The starting design is a 118-residue nanobody directed at a GntR-family regulatory protein from Micromonospora pallida, or possibly one domain of that protein.

Target: MIGDAEPTGVLTMPTAQPSFRLIVDEIVEKIRTGDLKPGDKLPSTSQLASAYGVSNNTVYRALAILHDRNLIIGQQGRGTYVAERPAQ

Starting nanobody: EVQLQESGGGLVQAGGSLRLSCAASGSSLRYVIFGWYRQAPGKQREVVAVITIAGDATYVDSVKGRFTISRDNAKNTVYLQMNSLKPEDTAVYYCNVRDPLTGKILEWGKGTLVTVSS

Predicted complex (target, then binder):
Amino acid sequence: MIGDAEPTGVLTMPTAQPSFRLIVDEIVEKIRTGDLKPGDKLPSTSQLASAYGVSNNTVYRALAILHDRNLIIGQQGRGTYVAERPAQ
Amino acid sequence: EVQLQESGGGLVQAGGSLRLSCAASGSSLRYVIFGWYRQAPGKQREVVAVITIAGDATYVDSVKGRFTISRDNAKNTVYLQMNSLKPEDTAVYYCNVRDPLTGKILEWGKGTLVTVSS
């Protein structure tokens, strides 16, 4: 069993896949293409929630997945950034 | 690529109303922030209003209470309801779309002229 993989709430899915996955996929793709570069600052959780029409909790879940994949980092008091690649 | 087409401009007397529309089309339009901007003759283009998918709107002070931005997400269309129009609202009005992750303006519309006569 994947640890705490089950969402706390009900996924809102009237017409599409889970909203947190769409956000993850968007960020991963933009990192891959270079539209988001290492060191770039992401919008705040509330800004992302507004921009995508989702709850803050949905954004938190997407960011947690990205953090677990080492694609983003949090800087205390300064926000969330695209991760710098290790030297090796 | 994204294409934007404004409509609804025209000549109106001061105190009147107009509703602008901007339809967005293209292959990558899932998640955009819409904006309305305007450019009066001899002046720099300025923001009028922006709106997110959630419907959160921000306005320049000079239009607050008179203009309302709205969007129809199913139609990828943004609207600007302009009430209590003044001669200083005379401008070419442009819509745009912005990438919510990068903040980059992805495309501008061609513009629609609004002329407010006194």
């Amino acid at each position: 069993m994947i640890g705490d993989a089950e969402p706390t709430g009900v996924l809102t899915m009237p017409t599409a896949q889970p909203s947190f996955r769409l956000i993850v996929d968007e960020i991963v793709e933009k990192i891959r293409t270079g539209d988001l570069k290492p060191g770039d600052k992401l919008p705040s959780t509330s800004q992302l929630a507004s921009a995508y029409g989702v709850s803050n909790n949905t954004v938190y879940r997407a960011l947690a997945i990205l953090h677990d994949r080492n694609l983003i980092i949090g800087q205390q008091g300064r926000g969330t950034y695209v991760a710098e690649r290790p030297a090796q | 690529e994204v294409q934007l087409q404004e409509s609804g401009g025209g000549l109106v007397q001061a105190g009147g109303s107009l509703r602008l529309s901007c339809a967005a089309s293209g292959s990558s339009l899932r998640y955009v922030i819409f904006g309305w901007y305007r450019q009066a003759p001899g002046k720099q283009r300025e923001v009028v209003a922006v709106i997110t998918i959630a419907g959160d709107a921000t306005y320049v002070d000079s239009v607050k209470g008179r203009f309302t931005i709205s969007r129809d997400n199913a139609k990828n269309t943004v609207y600007l309801q302009m009430n209590s129009l003044k001669p200083e609202d005379t401008a070419v009005y442009y819509c745009n779309v912005r990438d919510p992750l990068t903040g980059k303006i992805l495309e501008w519309g061609k513009g629609t002229l609004v002329t407010v006569s006194s």

Residues are numbered sequentially along each chain, not by an antibody scheme. All structures and binding effects described here come from computation, and none has been measured experimentally.

The nanobody meets the target with all three binding loops. In CDR2, Thr52, Ala54 and Asp56 hydrogen-bond to target Ser50, near the end of a helix, while Ile53 lies against target Ala51, Tyr52 and Gly53. Tyr31 of CDR1 rests on target Leu22 and Tyr52. In CDR3, Asp99 forms a salt bridge with target Lys30, Pro100 touches target Tyr52, and Leu101 sits among target Glu26, Ile27, Lys30 and Tyr52. Thr102 reaches the target loop bearing Asp35 and Leu36.

Each variant is built from the running best and compared with it. Substitutions always refer to the binder.

## Variant 1: Thr52→Gln

Thr52→Gln gives a predicted loss. Threonine hydrogen-bonds to target Ser50, including its backbone, whereas glutamine only leans on Ser50 and Ala51. Binder Ile53 gains a backbone hydrogen bond to Ala51 but leaves Gly53, and binder Ala54 loses its hold on Ser50. Glutamine is polar, but its amide probably extends too far to replace a hydroxyl held close to the main chain. The starting design remains the running best.

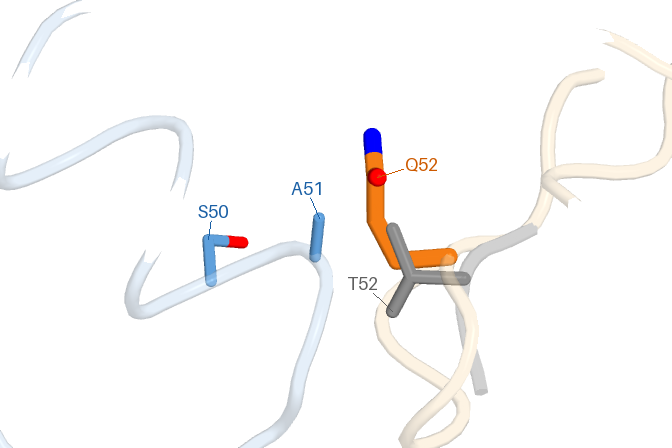
Thr52→Gln beside target Ser50 and Ala51, with the old binder laid onto the new pose, the old side chain gray, the new one orange and target residues blue. The close-ups each come from a single predicted structure, whose polar contacts are dashed; only those that persist from model to model count as bonds in the text.

## Variant 2: Ile53→Lys + Arg98→Gln

Ile53→Lys + Arg98→Gln makes a better predicted binder. The pose shifts, and Lys53 keeps isoleucine's contacts with target Tyr52 and Gly53 while replacing its packing on Ala51 with a backbone hydrogen bond. Binder Ile33 now packs against Ala51. Position 98, in CDR3, has no persistent target contact with either side chain. It could still influence the loop's shape, so neither substitution can take sole credit. Both are carried forward.

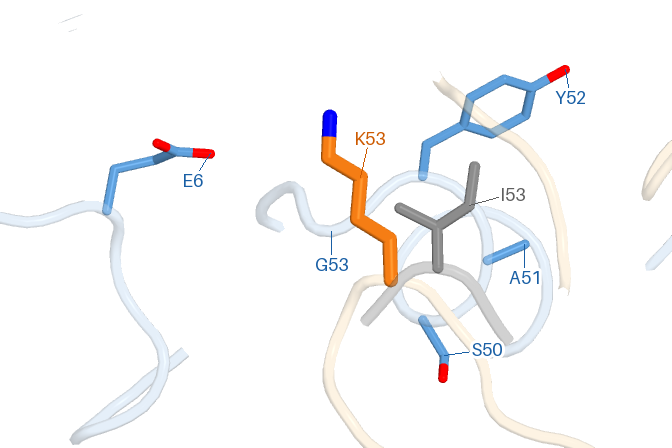
Ile53→Lys with target Glu6, Ser50, Ala51, Tyr52 and Gly53.

## Variant 3: Thr52→Leu + Lys53→Ala

With Thr52→Leu + Lys53→Ala, predicted affinity is far lower. The complex cannot be placed reliably, so the new contacts are unknown. Leucine removes the hydroxyl that bonded to target Ser50, and alanine removes most of the side chain that lay along target Tyr52 and Gly53. Either could be responsible, and the pair is dropped.

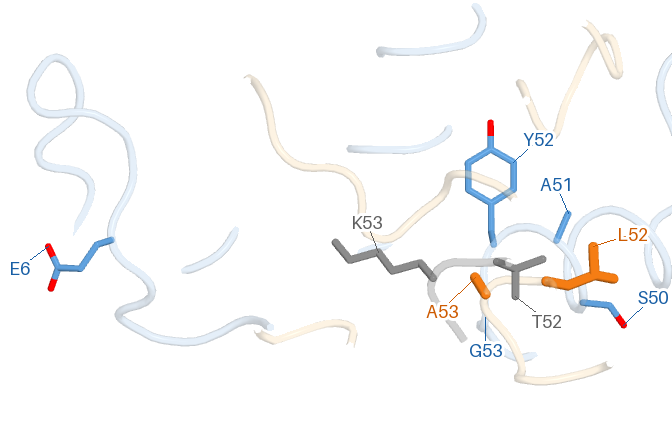
Thr52→Leu + Lys53→Ala with target Glu6, Ser50, Ala51, Tyr52 and Gly53.

## Variant 4: Thr52→Val

Thr52→Val scores far below the running best in the predictions. Valine has nearly the shape of threonine, with a methyl in place of the hydroxyl. It still fits against target Ser50 and Ala51 but forms no hydrogen bond there, which suggests that shape alone is insufficient. In CDR1, Val32 picks up target Ala51 and Tyr52 as Tyr31 loses target Leu22 and Tyr52. Threonine stays.

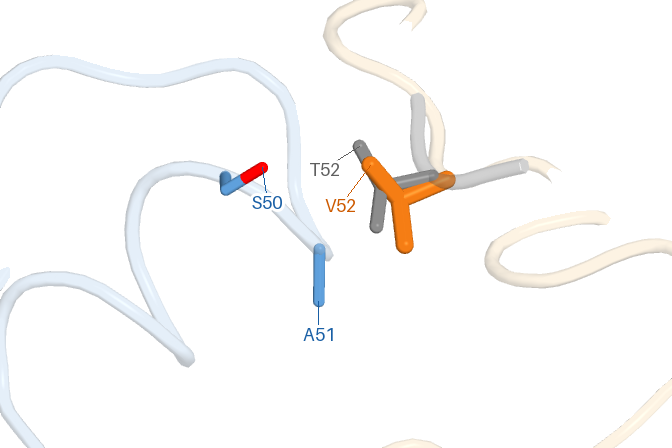
Thr52→Val next to target Ser50 and Ala51.

## Variant 5: Thr102→Asn

A large predicted loss follows Thr102→Asn. This CDR3 threonine packs against target Asp35 and Leu36, while asparagine only grazes Asp35. The two are similar in size, but asparagine lacks the branch and methyl group that probably suit the nonpolar surface of Leu36. The substitution is discarded.

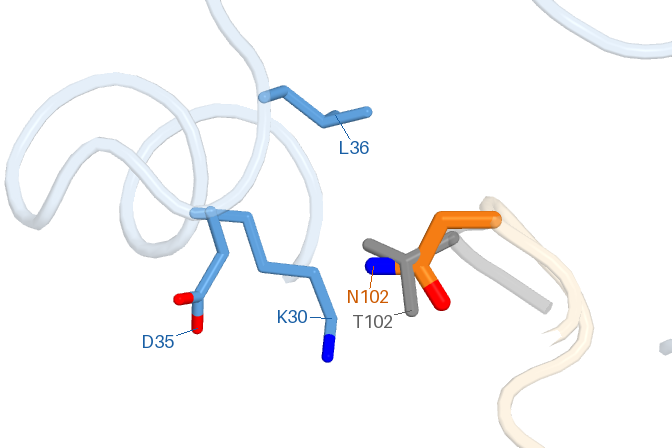
Thr102→Asn near target Lys30, Asp35 and Leu36.

## Variant 6: Asp56→Trp

Asp56→Trp yields a much poorer predicted binder. Aspartate accepts a hydrogen bond from target Ser50, a role that tryptophan's bulky indole cannot fill. No dependable binding arrangement emerges for the variant, so the lost bond and possible crowding cannot be told apart. Aspartate is retained.

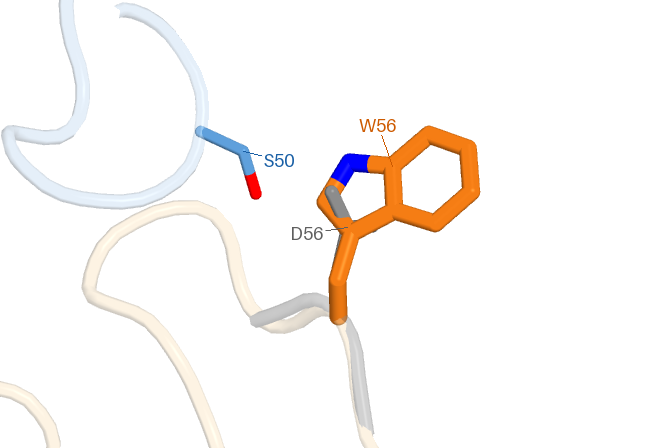
Asp56→Trp near target Ser50, with the variant laid onto the earlier design's pose.

## Variant 7: Ala54→Asp

For Ala54→Asp, predicted affinity is much lower. Aspartate preserves alanine's backbone hydrogen bond and packing with target Ser50. It also touches target Gly53, which binder Lys53 gives up. That small exchange does not explain so large a loss. One possibility is that the carboxylate sheds water without finding a partner. Alanine stays.

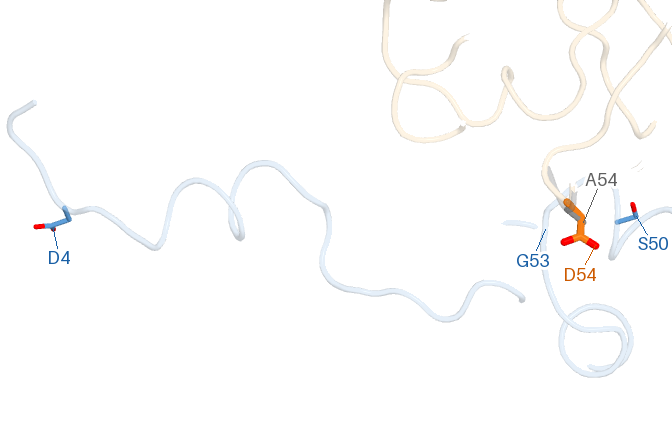
Ala54→Asp with target Asp4, Ser50 and Gly53.

## Variant 8: Thr52→Tyr

Thr52→Tyr brings a large predicted loss. The binder's new tyrosine contacts target Ser50 and Ala51 without threonine's hydrogen bonds. Binder Ile33 also loses Ala51, and Lys53 loses Gly53. Tyrosine does carry a hydroxyl, but at the far end of a rigid ring, presumably out of position for Ser50. The running best is unchanged.

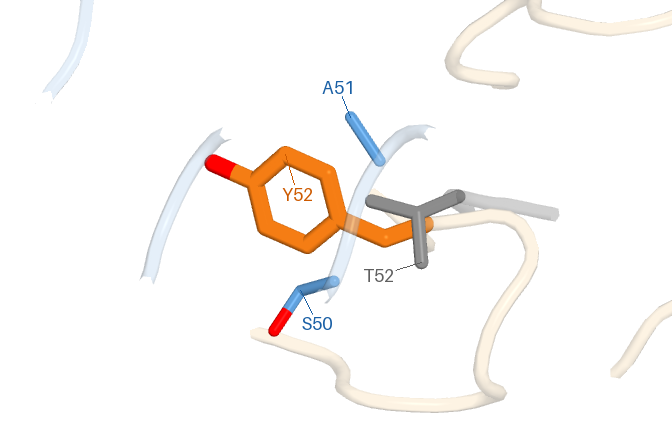
Binder Thr52→Tyr beside target Ser50 and Ala51.

## Variant 9: Leu101→Ile

Leu101→Ile brings a predicted gain. In the running best, leucine contacts target Glu26, Ile27 and Lys30. Isoleucine keeps these and also reaches target Leu36 and Tyr52. Binder Asp99 loses its packing against Lys30, though not its salt bridge, and Thr102 loses Asp35.

Isoleucine is an isomer of leucine that branches closer to the backbone. The gain therefore seems to come from a closer fit to this largely nonpolar patch, with no added bulk. Ile101 joins the running best.

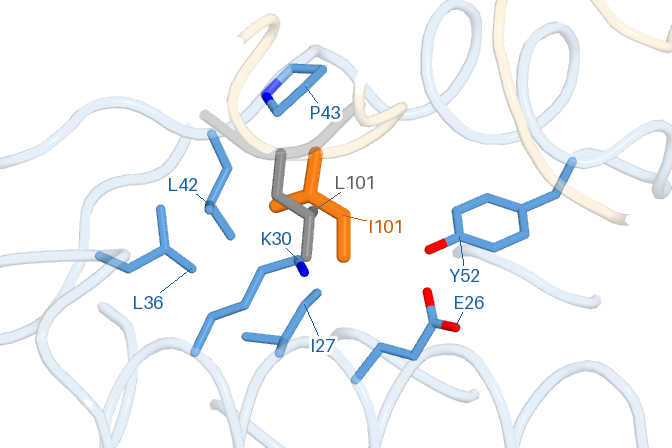
Leu101→Ile among target Glu26, Ile27, Lys30, Leu36, Leu42, Pro43 and Tyr52.

## Variant 10: Thr52→Val

Thr52→Val, now combined with Ile101, is a far poorer predicted binder. Valine again keeps the packing on target Ser50 and Ala51 without the hydrogen bonds, and binder Lys53 slips off target Gly53. This time Tyr31 keeps its contacts, which strengthens the case that the missing hydroxyl is the main cost. Valine is not adopted.

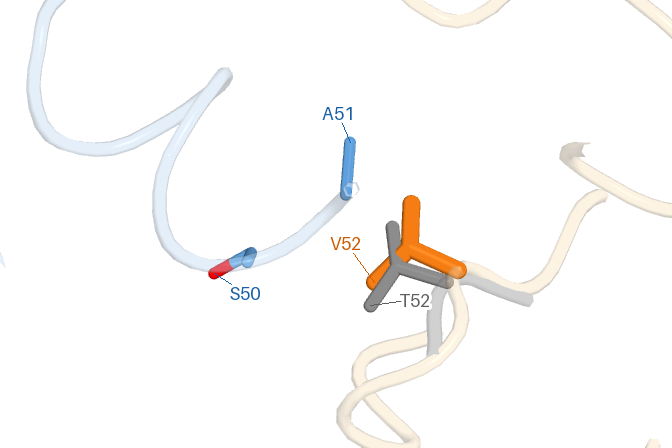
Thr52→Val against target Ser50 and Ala51.

## Variant 11: Lys53→Ala + Ile101→Leu

Lys53→Ala + Ile101→Leu has much lower predicted affinity. The pose moves, Ala53 retains target Tyr52 but loses Gly53, and Leu101 keeps isoleucine's contacts except for target Leu36. Binder Ile33 also parts from Ala51. Restoring leucine undoes the preceding gain, and shortening position 53 may add to the cost, although their shares are uncertain. Neither is kept.

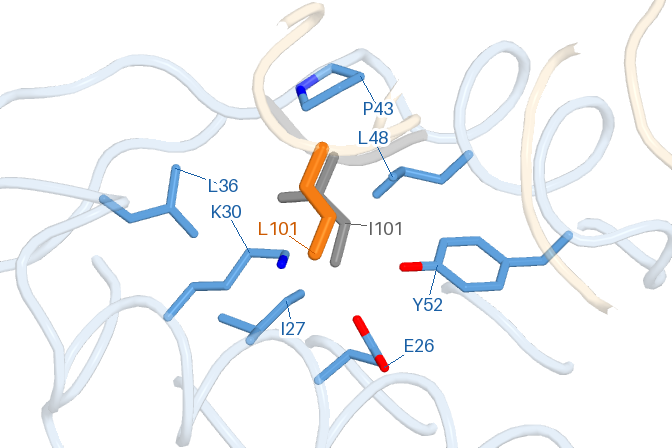
Ile101→Leu among target Glu26, Ile27, Lys30, Leu36, Pro43, Leu48 and Tyr52.

## Variant 12: Lys53→Ile + Asp99→Asn

Lys53→Ile + Asp99→Asn produces a large predicted loss, and the model settles on no trustworthy complex. Position 53, which lay against target Tyr52 and Gly53, returns to its starting residue. Asparagine at 99 lacks the charge needed for the salt bridge with target Lys30. That is a plausible cause, but Asp99→Asn is not tested alone. The pair is set aside.

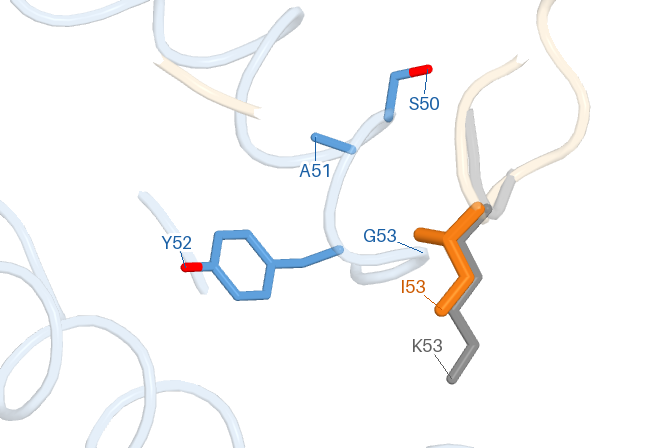
Lys53→Ile near target Ser50, Ala51, Tyr52 and Gly53, with the variant laid onto the earlier design's pose.

## Variant 13: Lys53→Val

Lys53→Val leaves predicted affinity about the same. Valine covers target Tyr52 and Gly53, as lysine does, and also touches Ala51. Lysine's charge thus appears dispensable, and its hydrocarbon stem may do most of the work. This tolerance of a branched, nonpolar residue also points toward Asp99→Asn as the likelier problem in the previous variant. The running best keeps lysine.

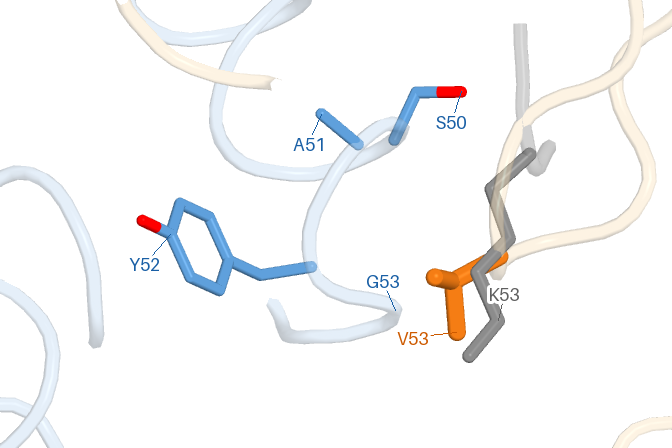
Lys53→Val with target Ser50, Ala51, Tyr52 and Gly53.

## Variant 14: Thr52→Leu

On its own, Thr52→Leu is a much poorer predicted binder. Leucine rests on target Ser50 and Ala51 but cannot supply threonine's hydrogen bonds, and binder Ile33 loses Ala51. Extra nonpolar surface apparently does not make up for the hydroxyl, and this substitution may account for much of the loss in variant 3. Threonine remains.

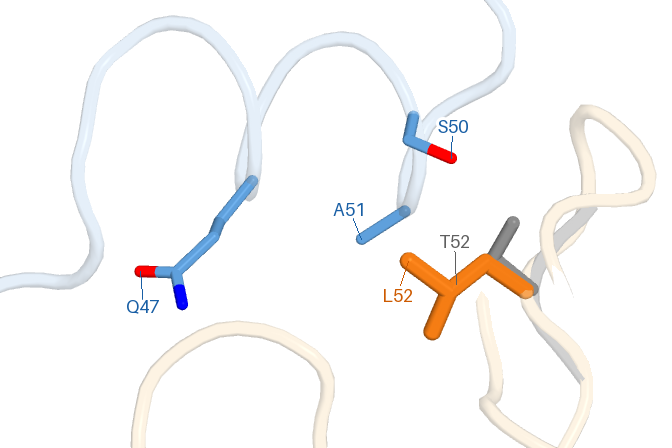
Thr52→Leu near target Gln47, Ser50 and Ala51.

## Variant 15: Lys53→Arg

Lys53→Arg scores above the running best in the predictions. Arginine preserves the packing on target Tyr52 and Gly53 and adds a hydrogen bond to the backbone of target Thr15, in a loop. The pose adjusts, and binder Tyr31 gains target Pro18. Since lysine has the same charge and valine does about as well as lysine, the advantage probably lies in the reach and hydrogen-bonding geometry of the guanidinium group. Arg53 is carried forward.

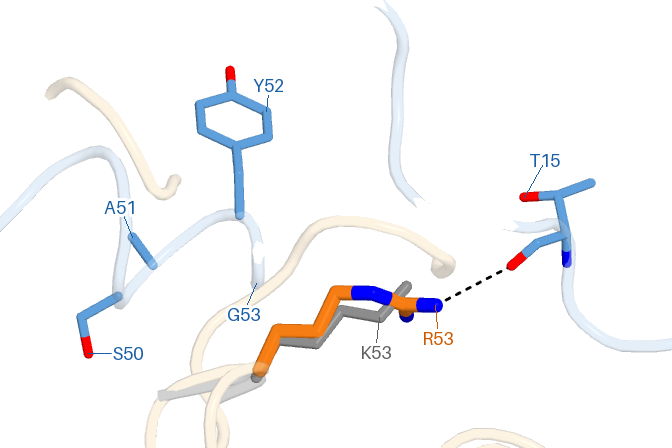
Lys53→Arg with target Thr15, Ser50, Ala51, Tyr52 and Gly53.

## Variant 16: Arg30→Asn + Ala54→Leu

With Arg30→Asn + Ala54→Leu, predicted affinity is far lower. Binder position 30, in CDR1, makes no lasting target contact before or after, and Leu54 keeps alanine's backbone hydrogen bond and packing with target Ser50. However, the pose shifts and Arg53 loses its bond to target Thr15. A bulkier neighbor may displace the arginine, but an indirect effect of position 30 cannot be excluded. Both substitutions are dropped.

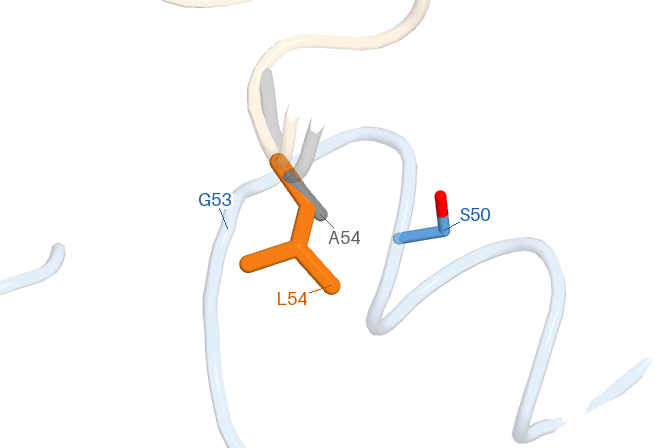
Ala54→Leu beside target Ser50 and Gly53.

## Variant 17: Thr52→Tyr + Ile101→Leu

Thr52→Tyr + Ile101→Leu results in a large predicted loss. The tyrosine lacks threonine's hydrogen bonds to target Ser50, and the leucine no longer reaches target Leu36. In the shifted pose, binder Thr102 regains Asp35, but Tyr31 loses Leu22, Ile33 loses Ala51 and Arg53 loses its bond to Thr15. Both residues were less favorable in earlier single comparisons, so both probably contribute. The running best stands.

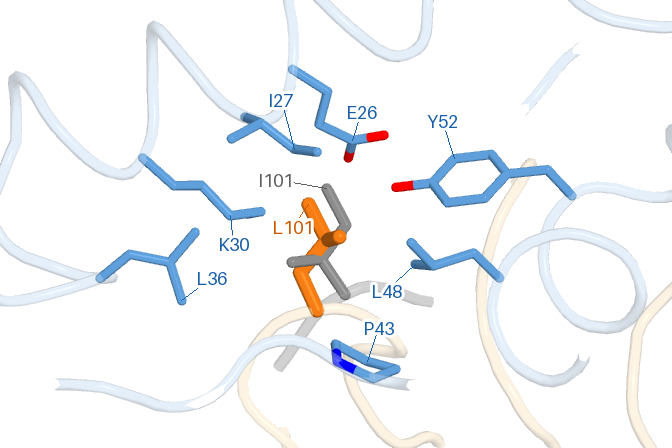
Ile101→Leu with target Glu26, Ile27, Lys30, Leu36, Pro43, Leu48 and Tyr52.

## What the target wants

The best design overall is variant 15, which differs from the start by Ile53→Arg + Arg98→Gln + Leu101→Ile. It is a far better predicted binder than the starting nanobody, and its interface is modelled with confidence.

Final nanobody: EVQLQESGGGLVQAGGSLRLSCAASGSSLRYVIFGWYRQAPGKQREVVAVITRAGDATYVDSVKGRFTISRDNAKNTVYLQMNSLKPEDTAVYYCNVQDPITGKILEWGKGTLVTVSS

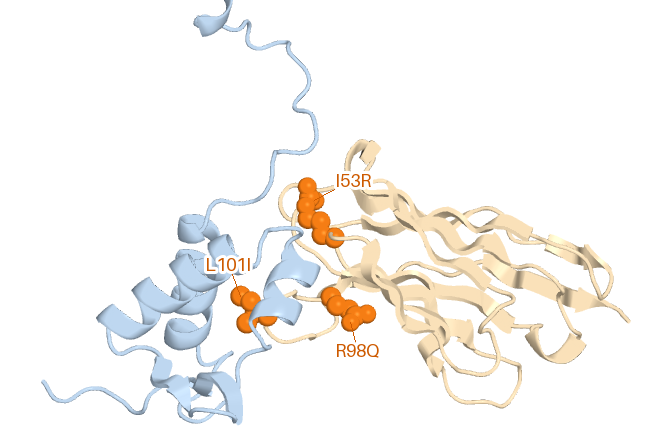
The whole final complex, with the target pale blue, the binder pale orange and side chains that differ from the start shown as orange spheres.

Around target Ser50, the predictions favor compact side chains and well-placed hydrogen bonds: threonine at binder position 52, alanine at 54 and aspartate at 56. At 53 they favor arginine, which lies along target Tyr52 and Gly53 and reaches the backbone of Thr15. Tyr31 and Ile33 add packing on target Pro18, Leu22, Tyr52 and Ala51, although neither position is varied.

In CDR3, the predictions favor isoleucine at 101 for the patch formed by target Glu26, Ile27, Lys30, Leu36 and Tyr52, and threonine at 102 against Lys30 and Leu36. Pro100, which is untested, rests on target Tyr52. An acidic residue at 99, paired with target Lys30, also appears useful, though that evidence comes from a double substitution. The contribution of Gln98 is unresolved.

The changes to avoid, on these predictions, are removing or relocating the hydroxyl at binder position 52, placing aspartate or possibly other larger residues at 54, and introducing tryptophan at 56 or asparagine at 102. Cutting position 53 back to alanine is also suspect, though it is only tested alongside other substitutions.